# Mutating a nanobody against an Fe-S metabolism associated protein

The target is an Fe-S metabolism associated domain-containing protein from Alphaproteobacteria.

Target sequence: MTDRPAISDLQEELIDDFALFDDWMDRYRYIIQMGDALPALSAEEMVDGNLLKGCQSQVWLLRGRSDEGRVQLRGTSDAAIVRGLVALMLRVYDDQPAQDILDHPPRFIAEIGLDEHLSPTRKNGLASMVSAIMDEARSAL

Starting nanobody, numbered sequentially along the chain: QVQLQESGGGLVQAGGSLRLSCAVSGISVRKGIFYWYRQAPGKQRELVAIIFLAGVTQYADSAKGRFTISRDNTKNTVYLQMDNLKPEDTAVYYCNARKKDTEYWGQGTQVTVSS

The two are predicted to dock like this:
């Protein structure tokens, strides 16, 4: 059995899940549930060096490599909806080959309507997360 | 193609537990959105629980805190763990899978909760 689904499949899963919801309150609830399932970070991990720039909420993003060279991501936030956005990004990109990350930008964001329904501040924070993930993938090549 | 077969129903006393299984063939449990529905005699079929593709779970108010939907990729099976059962939970329980615009239904398993 394959240990990690492809990025394109993970994005389609999110798109298909969100297609079941008729309104944005239900979609936000789903996003918050994703964030609530994120593993807690330790105090040693929640340091200023791991904070993302350009986010109004505090977002910690830990970036590393597996022994096989896959990009490894962990993260959290102090705000429930933003923590859910972190969870969405990690769902798609954690433990993936760097080249696959670069080849598959997060098209699900537009397809599920996040770019139309997030505040400008949250959209900027999401863009910062995407940039940080892509930068890590580039550095891993 | 996709086939769903429920099992694990039966007679149980109030306060007891049952685990229903939905054996899935023709699709990986990771590739469909899976539901448990139930239908009591003379009532409309009602949603009980959902497990989404990304693993998020949601429950009807009547099931929250007592029932747990889960899946096992190795056995290609979806489960409904039902705890603290009540006579009102007596129904035929159906597994349902949704993939894009197509739905698949199992034949159902009877759960009877005696007082």
């Amino acid at each position: 059995m394959t240990d990690r689904p492809a990025i394109s499949d993970l994005q389609e899963e999110l798109i298909d899940d969100f297609a079941l919801f008729d309104d944005w309150m239900d979609r936000y609830r789903y996003i918050i549930q994703m964030g609530d399932a994120l593993p807690a970070l330790s105090a040693e991990e929640m340091v200023d060096g791991n904070l993302l720039k350009g986010c109004q909420s505090q977002v910690w993003l830990l970036r590393g490599r597996s022994d096989e060279g896959r990009v490894q991501l962990r993260g959290t936030s102090d705000a429930a909806i933003v923590r859910g956005l972190v969870a969405l990004m990690l769902r798609v990109y954690d433990d993936q080959p760097a080249q696959d990350i670069l080849d598959h930008p997060p098209r699900f964001i537009a397809e599920i309507g996040l770019d139309e329904h997030l505040s400008p501040t949250r959209k900027n924070g999401l863009a910062s997360m995407v940039s940080a993930i892509m930068d890590e993938a580039r550095s891993a090549l | 193609q996709v086939q769903l077969q429920e099992s694990g129903g039966g007679l149980v006393q109030a306060g007891g537990s049952l685990r229903l299984s939905c054996a899935v063939s023709g699709i990986s449990v990771r590739k469909g959105i899976f539901y448990w529905y139930r239908q009591a005699p003379g009532k409309q079929r009602e949603l009980v629980a959902i497990i989404f593709l990304a693993g998020v779970t949601q429950y009807a108010d009547s099931a929250k805190g007592r029932f747990t939907i889960s899946r096992d990729n190795t056995k290609n099976t979806v489960y409904l763990q039902m705890d603290n059962l009540k006579p009102e939970d007596t129904a035929v329980y159906y597994c349902n899978a949704r993939k894009k615009d197509t739905e698949y239904w199992g034949q159902g398993t009877q759960v009877t909760v005696s007082s």

All structures here are predicted, and every binding outcome is inferred from them rather than measured.

## L53→I/R98→L

The L53→I/R98→L variant is predicted to bind far less strongly than the starting design, its parent. In the parent, CDR2 residue L53 lies against target E13, D16 and D17, and its backbone hydrogen-bonds to D17. R98, in CDR3, only grazes target L20. The variant has no reliable docked position, and neither mutation can be singled out.

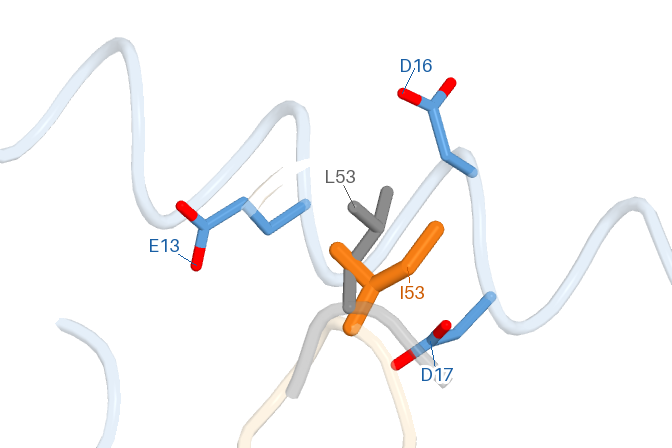
L53→I beside target E13, D16 and D17, with the old side chain gray, the new one orange and target residues blue. Dashes in these pictures mark polar contacts in a single prediction; some don't hold up in repeat predictions, and the text doesn't count them.

## R30→M/F52→Y

After R30→M/F52→Y, the binder is predicted to hold the target more loosely than the parent does. In CDR1, M30 makes no lasting contact, giving up R30's salt bridge to target E13. In CDR2, Y52 keeps F52's packing against target D17, L20, F21 and Y30. Either the lost charge pair or the added hydroxyl could be responsible.

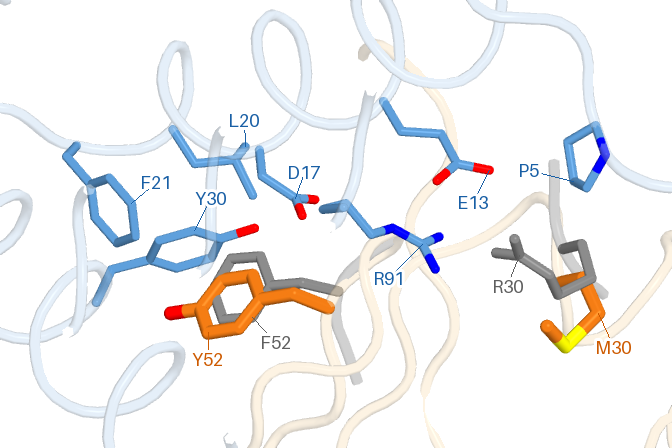
R30→M/F52→Y with target residues including E13, D17, L20, F21 and Y30.

## L53→R

For L53→R, the predicted call is worse. Arginine forms a salt bridge with target D17 and still touches E13. However, packing against target D16 disappears, as do the backbone hydrogen bonds from binder positions 53 and 54 to D17. The charge pair apparently cannot replace the loop's close fit.

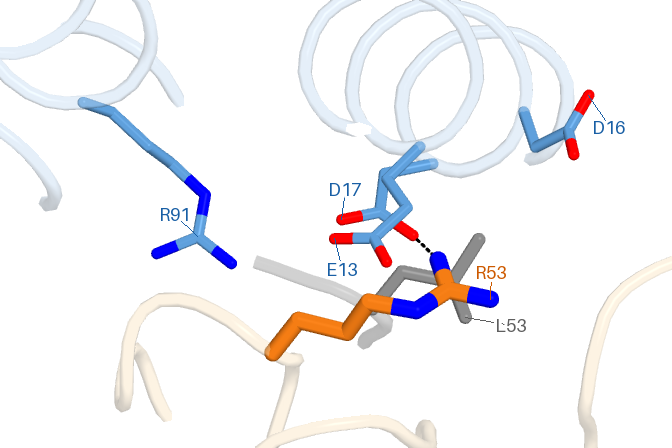
L53→R with target E13, D16, D17 and R91.

## R98→H

R98→H is modelled as an affinity-reducing change. Arginine's faint touch on target L20 gives way to no stable contact, which seems too little to explain the loss.

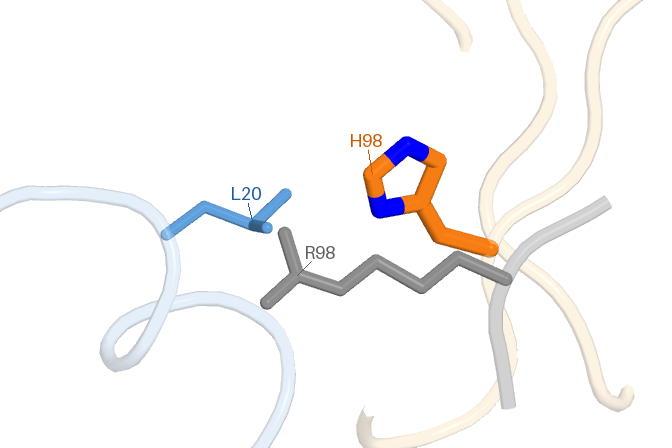
R98→H near target L20.

## I33→N

The I33→N variant is expected to bind much less strongly. I33, in CDR1, rests against target L20, pairing greasy side chains. With polar asparagine there, the model finds no dependable binding arrangement, suggesting that this hydrophobic contact helps anchor the binder.

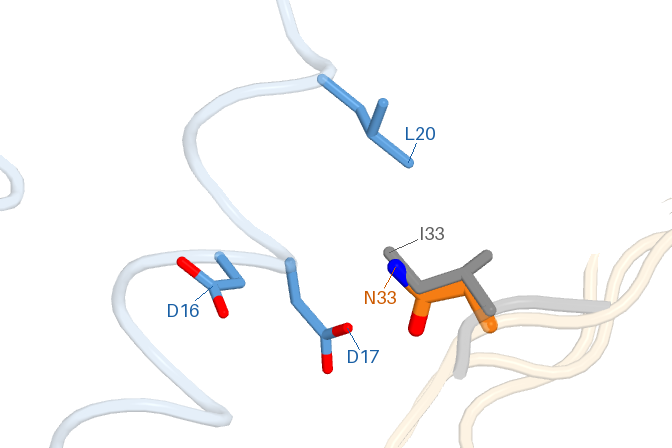
I33→N laid onto the parent's pose, with target D16, D17 and L20.

## A54→D/V56→Q

After A54→D/V56→Q, the binder is expected to grip far more loosely. In the parent's CDR2, A54 touches target R91 and hydrogen-bonds through its backbone to D17, while V56 nestles against target Y30, Q33 and M34. The variant cannot be placed with confidence. Aspartate may repel target D17, or glutamine may suit the largely nonpolar patch poorly.

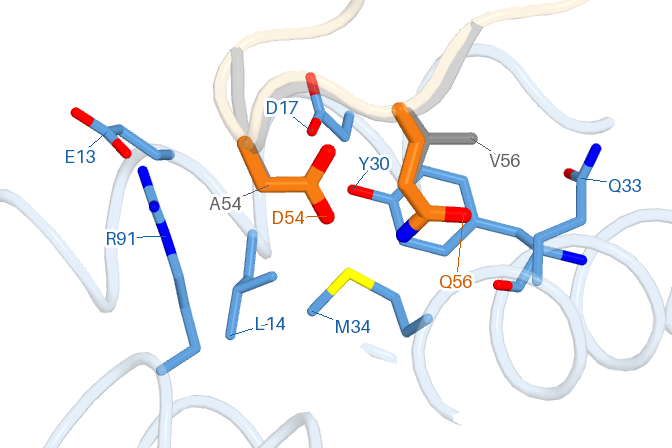
A54→D/V56→Q laid onto the parent's pose, with target residues including D17, Y30, Q33, M34 and R91.

## I33→N/R98→V

For I33→N/R98→V, the computed verdict is much worse. Both original residues touch target L20, R98 only faintly, and the variant yields no trustworthy complex. I33→N alone does the same, so this says little about valine.

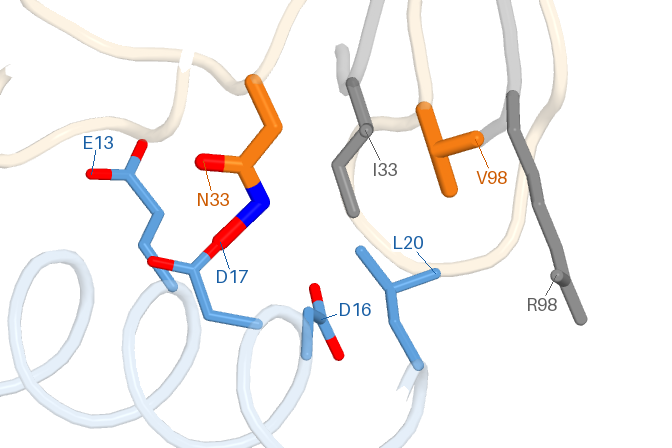
I33→N/R98→V with target E13, D16, D17 and L20.

## R98→M

R98→M is predicted to reduce affinity sharply. Methionine is long and flexible like arginine but uncharged, and the docking becomes uncertain. R98's marginal contact with target L20 does not explain this. Its charge may complement the acidic target surface, or it may support the shape of CDR3.

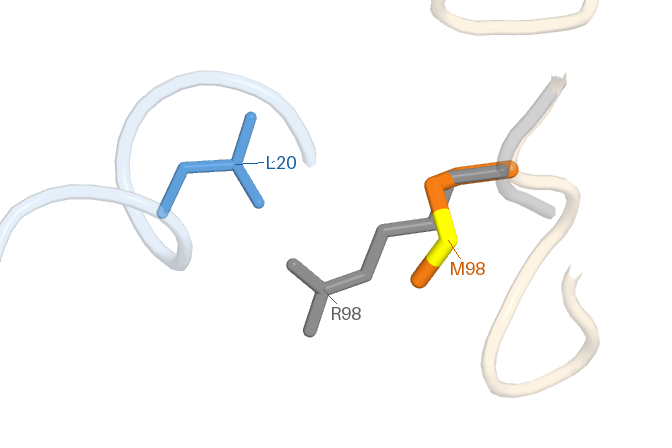
R98→M laid onto the parent's pose, near target L20.

## I33→Y/L53→H

The I33→Y/L53→H variant is predicted to bind less strongly. Binder Y33 keeps the contact with target L20, adds packing against D16 and D17, and hydrogen-bonds to their backbone. H53 leaves target D16 but adds hydrogen bonds involving E13, D17 and R91, while binder A54 reaches target M34. More contacts need not help: burying polar groups means stripping away water, a cost the new bonds may not repay.

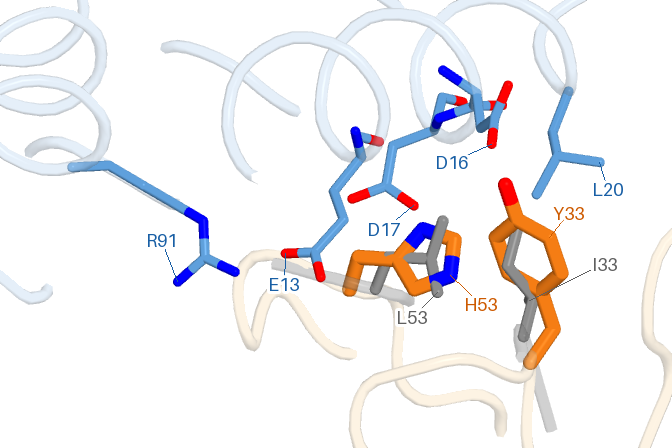
I33→Y/L53→H with target E13, D16, D17, L20 and R91.

## G32→Y

After G32→Y, the binder is predicted to hold on more tightly, and this variant becomes the parent. Neither residue at this CDR1 position steadily touches the target, so contacts offer no explanation. Replacing flexible glycine may steady the loop beside I33.

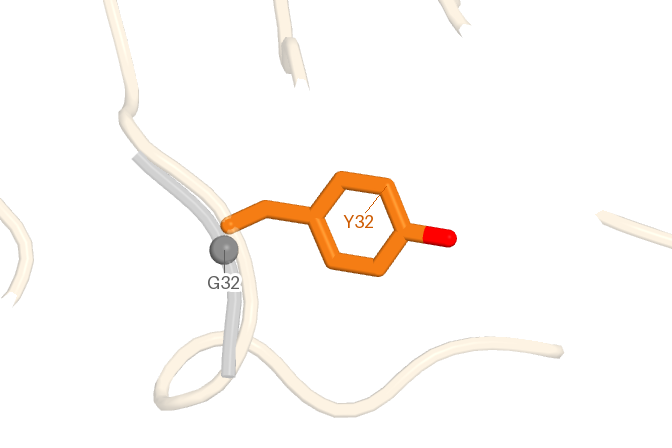
G32→Y, with no target residue close enough to be drawn.

## I33→F/Q58→E

For I33→F/Q58→E, the predicted call is worse. F33 retains target L20 and spreads onto D16 and D17. In CDR2, E58 loses Q58's hydrogen bond to target Q33 and merely brushes F21. The lost bond, added negative charge or bulkier ring could each contribute.

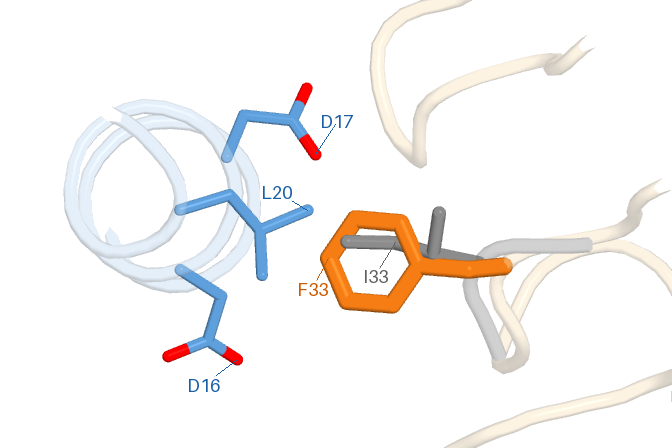
I33→F with target D16, D17 and L20.

## R30→W/A54→Q

R30→W/A54→Q is modelled as a strongly affinity-reducing change. In this parent, R30 only skims target P5, and W30 finds no steady partner. Q54 keeps the backbone bond to target D17, hydrogen-bonds to E13 and R91, and presses against L14, Y30, M34 and R91. Binder Q58 also gains a hydrogen bond to target R29. These gains do not explain the result, though glutamine may crowd its site, or R30's charge may be missed.

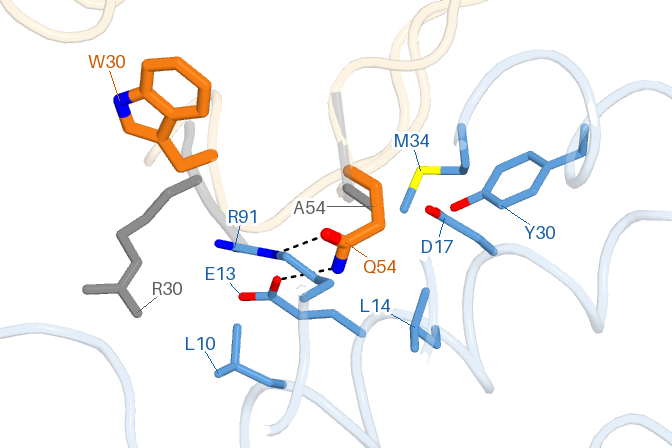
R30→W/A54→Q with target residues including E13, L14, D17, Y30, M34 and R91.

## Y35→F/K100→R

The Y35→F/K100→R variant is predicted to bind more strongly, and both mutations are carried forward. In CDR1, Y35 hardly reaches target L20, whereas F35, lacking the hydroxyl, packs against it. In CDR3, K100 has no stable contact, but R100 forms a salt bridge with target D16. Both changes suit their partners chemically, and their contributions cannot be separated.

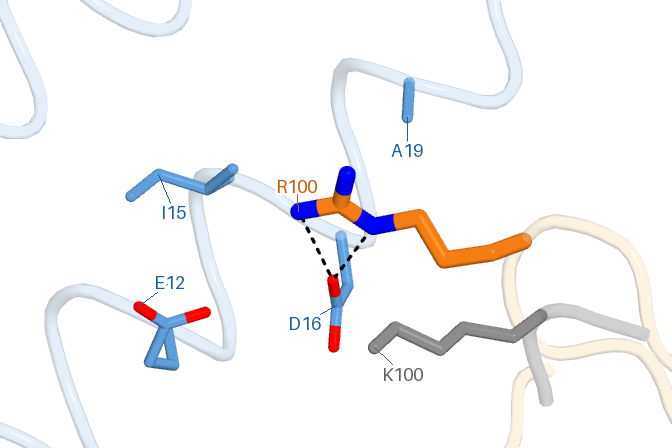
K100→R with target E12, I15, D16 and A19.

## K99→R

After K99→R, the binder is expected to hold the target more tightly, making this the new parent. K99, in CDR3, scarcely touches target D16, while R99 lies against it and forms a salt bridge. Since charge is unchanged, arginine's reach and broad, flat tip plausibly make the difference.

Nearby, binder R100 now packs against target D16, A54 meets M34, and the L53 backbone bonds to R91. Binder F35 loses its packing with target L20, and L53 with D16.

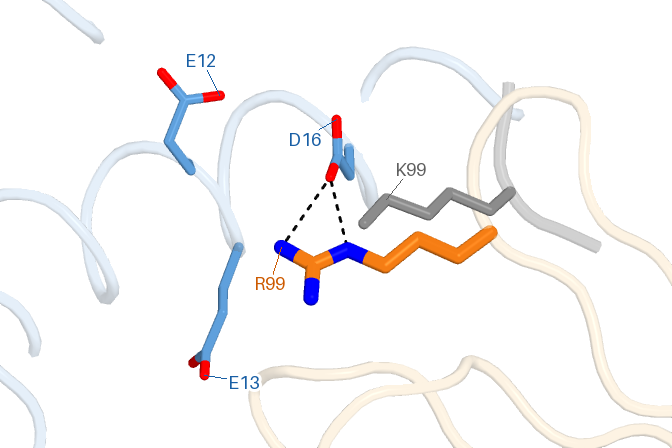
K99→R with target E12, E13 and D16.

## L53→K

For L53→K, the computed verdict is far worse. Lysine keeps leucine's contacts with target E13 and D17 and forms a salt bridge with D16, and binder F35 regains target L20. But the backbone bond to target R91 goes, binder R99 loses its hold on D16, and binder R30 loses the bridge to E13 that it has in this parent. As with L53→R, a new charge pair seems to come at the expense of existing interactions.

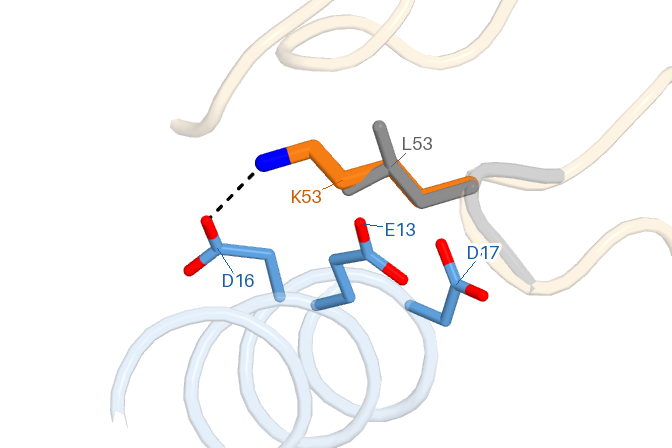
L53→K with target E13, D16 and D17.

## F52→R

F52→R is predicted to reduce affinity greatly. The binder's F52 ring sits among target D17, L20, F21 and Y30, and with arginine no convincing complex emerges. This mostly hydrophobic site probably accommodates a charge poorly, even with D17 nearby.

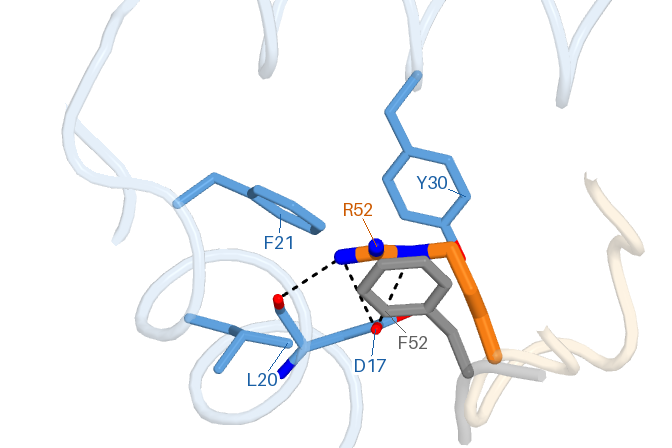
F52→R with target D17, L20, F21 and Y30.

## What the predictions favor

The best design carries G32→Y/Y35→F/K99→R/K100→R. It has a confidently modelled interface and is predicted to bind far better than the starting nanobody.

Final sequence: QVQLQESGGGLVQAGGSLRLSCAVSGISVRKYIFFWYRQAPGKQRELVAIIFLAGVTQYADSAKGRFTISRDNTKNTVYLQMDNLKPEDTAVYYCNARRRDTEYWGQGTQVTVSS

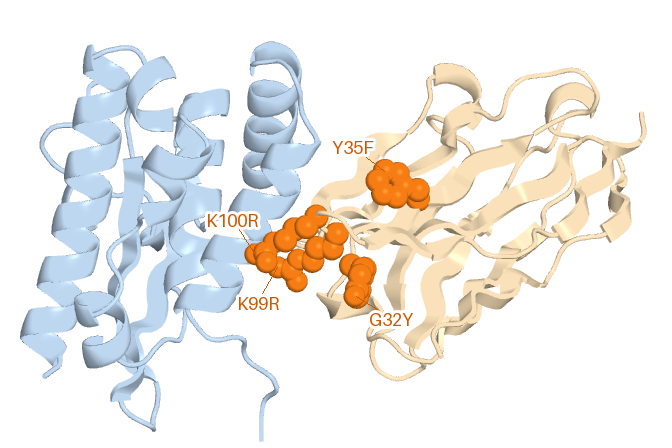
The final complex, with the target pale blue, the binder pale orange and side chains that differ from the start as orange spheres.

The predictions favor a nonpolar core, with binder F52 against target L20, F21 and Y30, I33 against L20, and V56 against Y30 and M34. Around it, binder L53 and the small A54 lie close enough for backbone hydrogen bonds to target D17 and R91, while T57 and Q58 bond to target Q33.

Positive charge suits the edge of this core. In the final model, binder R30 pairs with target E13, R99 with D16, and R100 with E12 and D16. The predictions also favor Y32 and keeping R98, for reasons the contacts leave open. F35 is supported only in combination with R100.

They disfavor asparagine at binder position 33, arginine at 52, and lysine or arginine at 53, despite the acidic target residues nearby. Aromatics at 33 and larger polar residues at 54 or 56 also fare poorly, though only ever alongside other mutations. Above all, they favor added contacts that leave the close fit of CDR2 intact.